# Fitting a minibinder to NinB, side chain by side chain

How do you cover an oily patch without stranding the charges around it? This site on the NinB protein poses that problem, with leucines and aromatic rings lying among glutamates and lysines. A binder has to bury the greasy surfaces while leaving polar groups with either water or a partner.

The NinB target sequence: MIKFNLTRMNLPLLITKLKELDFSKVWKVQVTERKPIRNLSQNDLYWAILEGISDHLGYTKDEIHELLKYKYLKYAKEVAGQPVVVVPSTSDLDTKQFAEYIENVLSFANEYGCSFQDGLPQHQAH

The starting minibinder, 66 residues long: EPTELTPEFKRYVLRLIGRTDSIEARFAQLLIEQLEQFPDPDSPEYKAMMRMLVRAARRLEAEIAQ

The predicted pose of the binder on its target:
């Protein structure tokens, strides 16, 4: 099942995704208005943002999640005298750390033309 | 399909990036930068970024063909 948060800016990506369907099958398409989400936990907000980035860039939420953890959360530590790169889980972050990480994720999204308010993508008028 | 960012594949993708001026090209450049930091081809993060880079390269090829 494809779920997609459609905006004016990502319509071409939706068209591309639909063209990739197997047309030997009959498909149902449903469009509904996504309403603002105002009472999300930090984790729910994060995954809503990742869904918007996924729909904007055309990579899966999990791919974006792994990239962003690597970019913003990786660190080196020594194991048996050898340097090892560690990428923590977002569940290891306290509230302040997670807020800082989400701010980095929003900055990343904005750099790539995707912005958010209350977990929803916003149209960029450039 | 490449599983590592070899010098040959990197040069190929950088050539595609240089022939385009799009968000996808900037994203491909980011992926290369991240893959070169503490490269570990066996890690799940590296493998995920390599799959993303292969897809980005295919999209850049399509942009050039337009």

All structures and binding effects here are computed predictions, and none comes from an experiment.

The binder meets NinB mainly through its second and third helices. In helix 2, F27 lies against the target's L57, Y59, L67, F108 and Y112, while helix 3 brings M49 and M52 alongside the target's L67. Each trial modifies the running best, which is initially the starting design.

## Q34G/R59I

What happens with glycine in helix 2 and isoleucine in helix 3? Predicted binding is much weaker. The binder's Q34 originally rests against the target's L67, Y70 and K71, and its R59 hydrogen-bonds to the backbone of the target's L57 and G58. Glycine has no side chain to bury and isoleucine's cannot hydrogen-bond, so either could be responsible. The variant has no reliable placement on NinB.

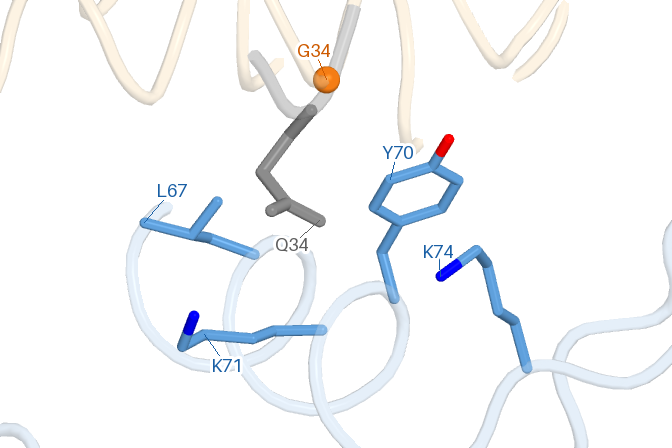
Q34G beside L67, Y70, K71 and K74, with the old side chain gray, the new one orange and target residues blue. In every panel, a dashed line is a polar contact in that particular model; the text follows the consensus of the predictions, so the two can differ.

## E24I/R55W

How do two hydrophobic replacements for charged residues fare? Predicted affinity decreases sharply. In the running best, E24 of helix 2 hydrogen-bonds to the target's Y59, while R55 of helix 3 leans on that ring and forms a salt bridge with the target's E63. Neither replacement can reproduce those polar links, a plausible cost, though the new pose is too uncertain to inspect.

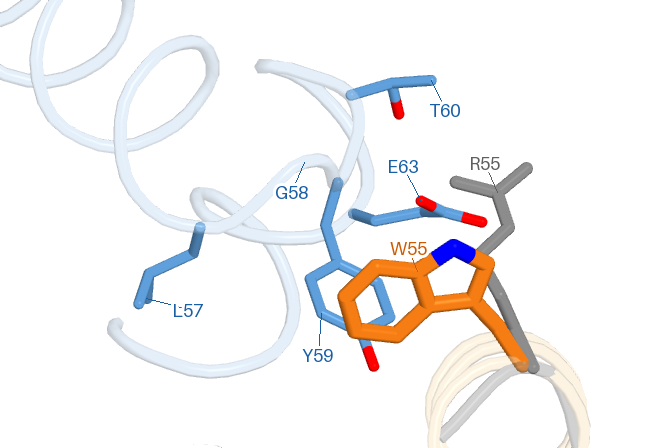
R55W near the target's Y59 and E63, with the variant laid onto the earlier design's pose.

## E24F/M52F

What about a phenylalanine on each of these helices? Binding is predicted to be far weaker, and no trustworthy pose emerges. Phenylalanine cannot make E24's hydrogen bond. The binder's flexible M52 also fits among the target's Y59, E63 and L67, where a rigid ring may be harder to accommodate.

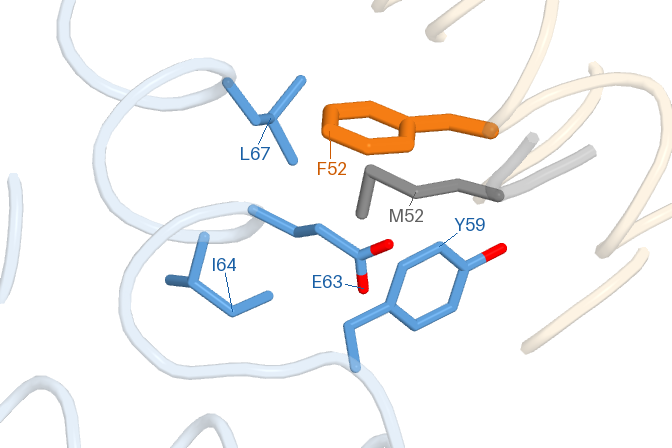
M52F among the target's Y59, E63, I64 and L67.

## L30F

What does a larger side chain do midway along helix 2? Predicted affinity decreases. Like the leucine, F30 touches the target's K71, F108 and Y112, and it also reaches L67. However, the binder's Q34 loses touch with L67, and its Q37 no longer nestles against the target's K74. The ring seems to gain surface by unsettling its neighbors, so leucine stays.

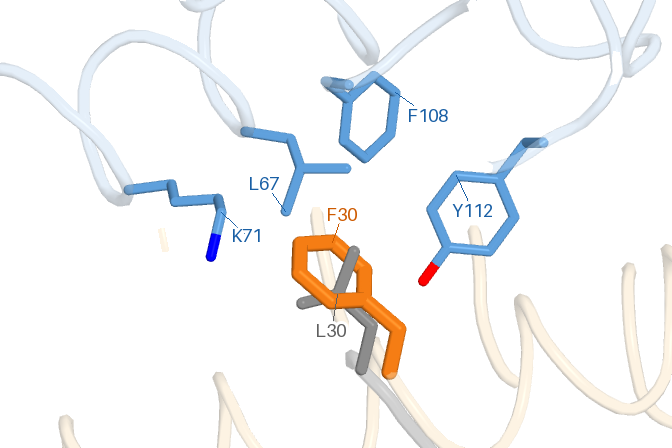
L30F with the target's L67, K71, F108 and Y112.

## F27Y/Q37N

How does helix 2 respond to an added hydroxyl and a shorter amide? Predicted binding weakens greatly, leaving the pose unresolved. Tyrosine would bring a polar group into F27's largely hydrophobic surroundings, where it could lose water without finding a partner. Asparagine might also fall short of the target's K74, which Q37 hydrogen-bonds to. The trial cannot separate these effects.

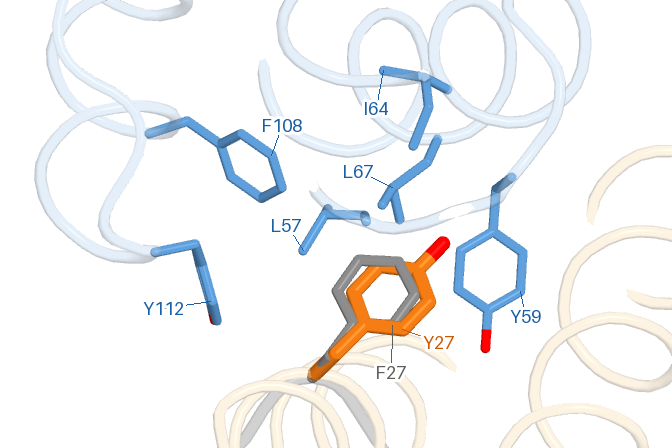
F27Y amid the target's L57, Y59, I64, L67, F108 and Y112.

## Q34E/R58A

What follows from adding an acid to helix 2 and removing an arginine from helix 3? Predicted binding is stronger, and this becomes the running best. E34 still lies against the target's Y70 and K71, giving up L67 but adding a salt bridge to K71 and a hydrogen bond with Y70 that involves backbone. Matching the lysine's charge is an attractive explanation. Position 58 has no lasting contact before or after, but may contribute indirectly.

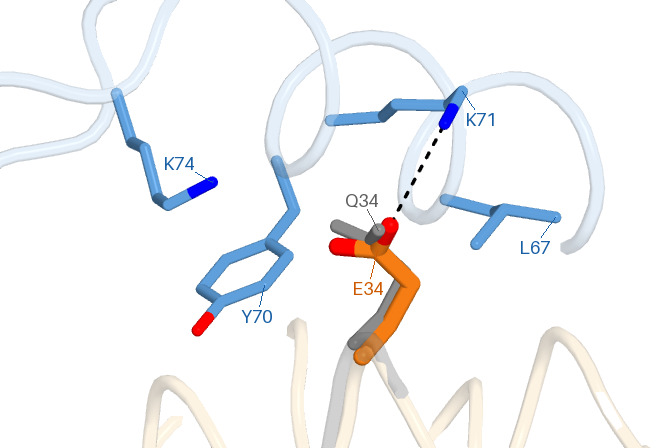
Q34E next to the target's L67, Y70, K71 and K74.

## Q37G

What if position 37, at the end of helix 2, loses its side chain? Predicted affinity increases, and G37 joins the running best. The glutamine's hydrogen bond to the target's K74 disappears, while the backbone hydrogen bond to the target's Y70 survives. The contacts alone do not explain the gain. Glycine can adopt backbone angles that strain other residues, which may ease the turn into the following loop.

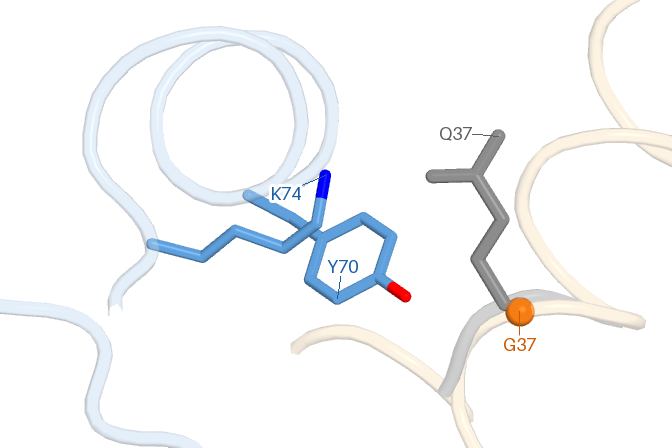
Q37G near the target's Y70 and K74.

## I23V/E24S

How do smaller side chains fare early in helix 2? Predicted binding is far weaker. V23 only grazes the target's L57 and Y112, as I23 does, but S24 loses both the hydrogen bond and the close fit with the target's Y59. Serine is polar yet probably too short. Every replacement of E24 so far accompanies a steep decline, though always alongside another substitution.

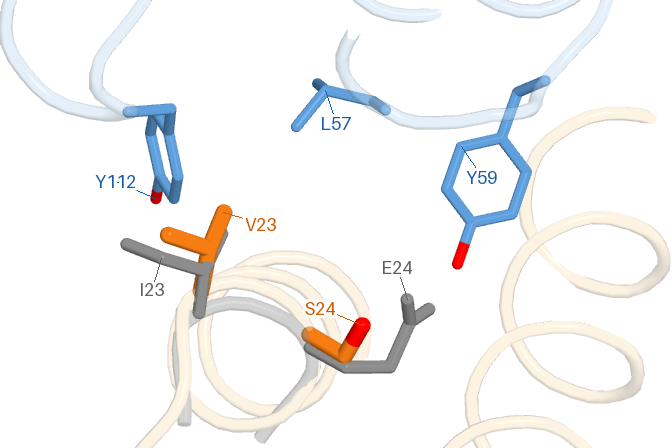
I23V and E24S with the target's L57, Y59 and Y112.

## L31H/F38M

What comes of histidine in helix 2 and methionine in the next loop? Predicted affinity falls steeply, with no dependable pose. The binder's L31 normally covers the target's L67, a greasy partner that may suit histidine poorly. Its F38 touches the target's Y70 and V85 and makes a backbone hydrogen bond to Y70. Methionine could change that fit, but its share of the loss is unknown.

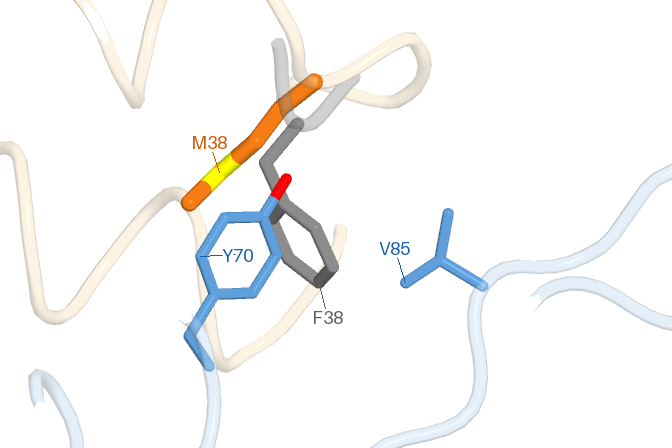
F38M beside the target's Y70 and V85.

## I23M/R55F

What do methionine in helix 2 and an aromatic ring in helix 3 bring? The prediction is much weaker binding. M23 settles against the target's Y112, which isoleucine only brushes. F55 keeps contact with the target's Y59 but cannot form arginine's salt bridge to E63. The added hydrophobic contact may not make up for that lost pairing.

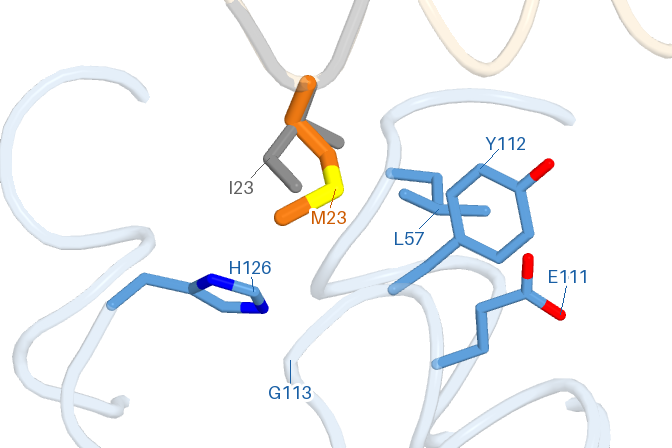
I23M near the target's L57, E111 and Y112, with the old binder laid onto the new pose.

## A48N/A56V

What happens when two alanines in helix 3 grow? Predicted affinity decreases substantially. N48 trades alanine's contact with the target's E66 for a hydrogen bond to the backbone of E63, while V56 still just skims the target's Y59. The binder's M52 gains a backbone hydrogen bond to Y59, but its E24 lets go of that tyrosine and its E34 no longer rests against the target's K71. The added bulk may shift the whole binder.

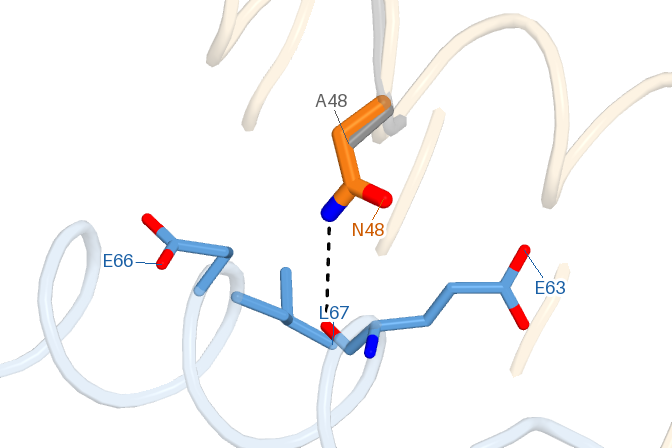
A48N by the target's E63, E66 and L67, with the old binder laid onto the new pose.

## E1M/E36A

What is the effect of removing glutamates from the N-terminus and helix 2? Predicted binding is stronger, and both substitutions enter the running best. Neither position holds a steady contact with NinB before or after, and the binder's F38 even loses its backbone hydrogen bond to the target's Y70. The contacts leave this gain unexplained, although reduced negative charge or alanine's liking for helices could play a part.

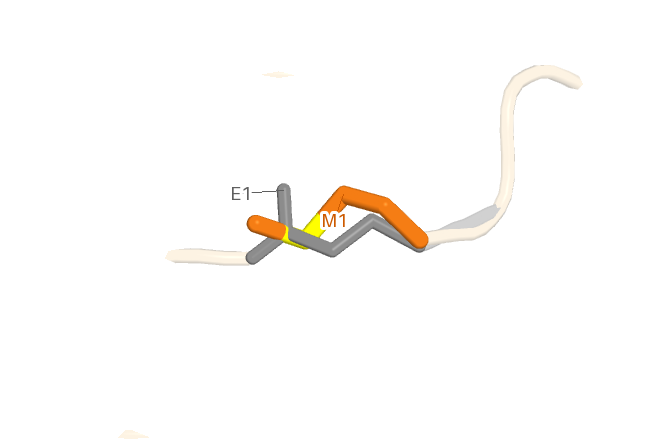
E1M, with the old binder laid onto the new pose and no target residue close enough to draw.

## R26V/R55I

How do branched hydrocarbons compare with arginines in helices 2 and 3? Binding is predicted to weaken considerably. V26 touches the target's Y112 but gives up the hydrogen bond to the backbone of E111. I55 stays against the target's Y59, and since R55 has no salt bridge in this running best, losing one cannot be the reason. Among backbone hydrogen bonds, the binder's F38 regains one to Y70 while its A56 loses one to Y59. Arginine's reach may matter at either substituted position.

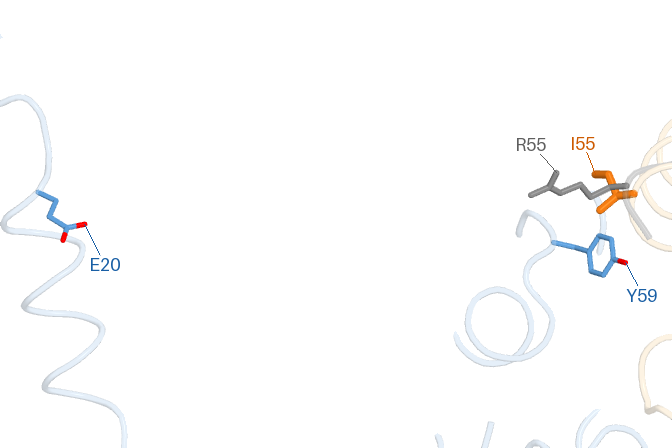
R55I with the target's E20 and Y59.

## R26H/L30I

What about histidine and isoleucine a turn apart in helix 2? Predicted affinity drops heavily, and the binder's placement becomes uncertain. Histidine may be too short for R26's hydrogen bond to the target's E111. Isoleucine branches closer to the backbone than leucine does, which could spoil L30's fit against the target's F108 and Y112.

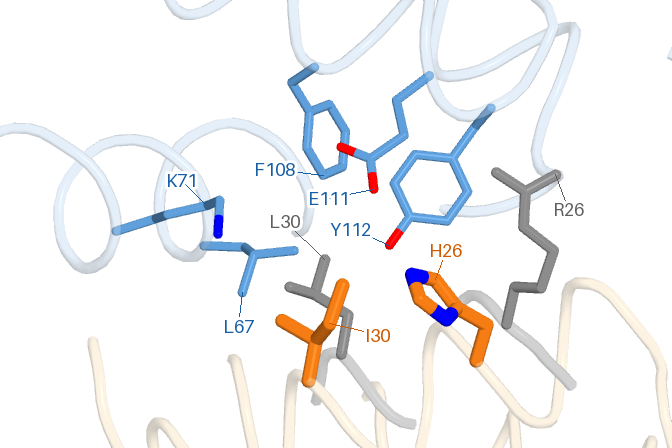
L30I and R26H near the target's L67, K71, F108, E111 and Y112.

## E45D/R59K

What if helix 3 keeps its charges but changes their shapes? Predicted binding is much weaker, without a credible pose. Aspartate shortens E45, which lies against the target's E66, Y70 and V87. Lysine lacks the broad guanidinium group with which R59 engages the backbone of the target's L57 and G58. Charge alone appears insufficient for at least one of these positions.

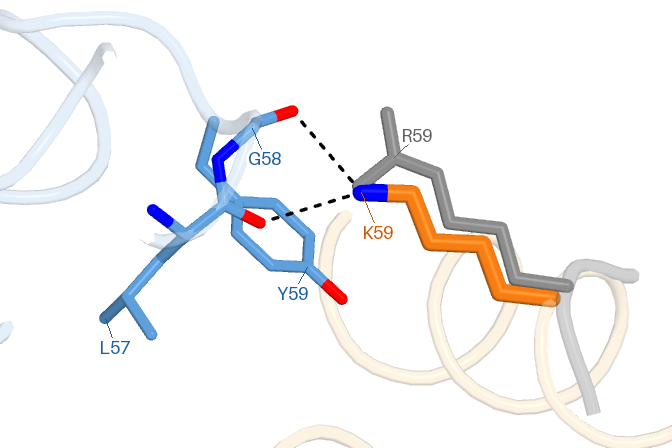
R59K beside the target's L57, G58 and Y59.

## R26P/E45R

How does a proline in helix 2 combine with a charge reversal in helix 3? Predicted affinity decreases greatly. R45 replaces a like-charge encounter with the target's E66 with a salt bridge and a hydrogen bond to its backbone, but approaches the target's positive K69. P26 loses the hydrogen bond to the target's E111, hardly reaches Y112 and may distort its helix. Elsewhere, the binder's R51 loses a salt bridge to E63, and its E24 and A48 slip off Y59 and E66. One attractive new ion pair does not rescue the combination.

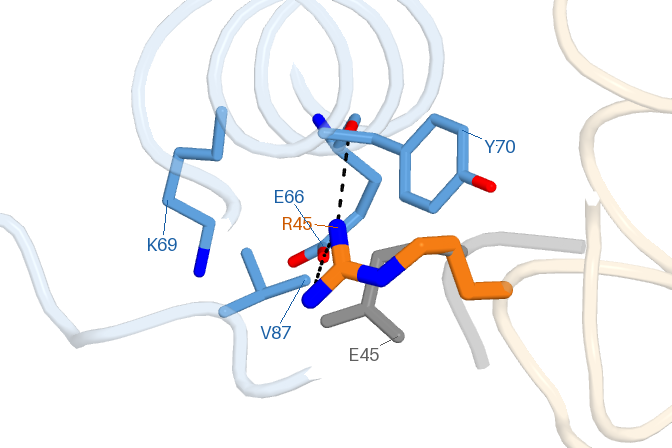
R45, introduced by E45R, among the target's E66, K69, Y70 and V87.

## G18A/F38Q

What do alanine in helix 1 and glutamine in the loop after helix 2 do? Predicted affinity increases, so both are carried forward. Q38 stays against the target's Y70 and restores the backbone hydrogen bond to it. The binder's E34 regains the target's L67, while its P39 and E45 lose touch with V85 and E66. Position 18 has no steady contact either way, but alanine may stabilize helix 1, so neither substitution can claim the gain alone.

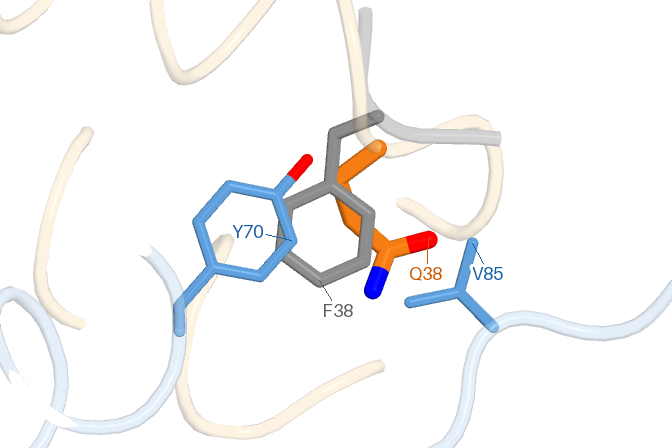
F38Q near the target's Y70 and V85.

## What NinB wants from a binder

The best design overall carries E1M/G18A/Q34E/E36A/Q37G/F38Q/R58A. Its predicted binding is much stronger than the starting design's, and its interface is modelled with confidence.

The final sequence: MPTELTPEFKRYVLRLIARTDSIEARFAQLLIEELAGQPDPDSPEYKAMMRMLVRAAARLEAEIAQ

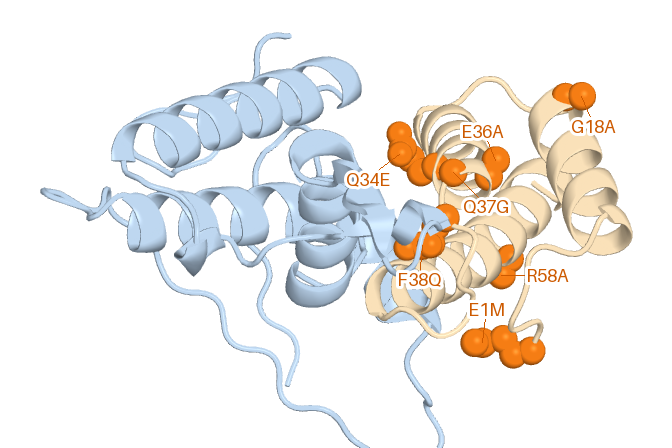
The final complex, with the target pale blue, the binder pale orange and side chains that differ from the start shown as orange spheres.

The predictions favor a hydrophobic center built from the binder's F27, L30, L31, M49 and M52, covering the target's L57, Y59, L67, Y70, F108 and Y112. Around it they favor long polar side chains: E24 for the target's Y59, R26 for E111 and R59 for the backbone of L57 and G58. R55 and the acidic E45 also survive every attempted replacement.

Near the target's Y70, K71 and K74, the favored arrangement has an acid at binder position 34, which ends up paired with both lysines, followed by glycine at 37 and glutamine at 38, both making backbone hydrogen bonds to Y70.

The predictions argue against extra bulk at position 30. They also caution against adding polar groups to the center, enlarging the alanines at 48 and 56, or making the polar rim shorter or greasier. Only L30F and Q37G are tested alone, so the other preferences remain inferences from paired substitutions.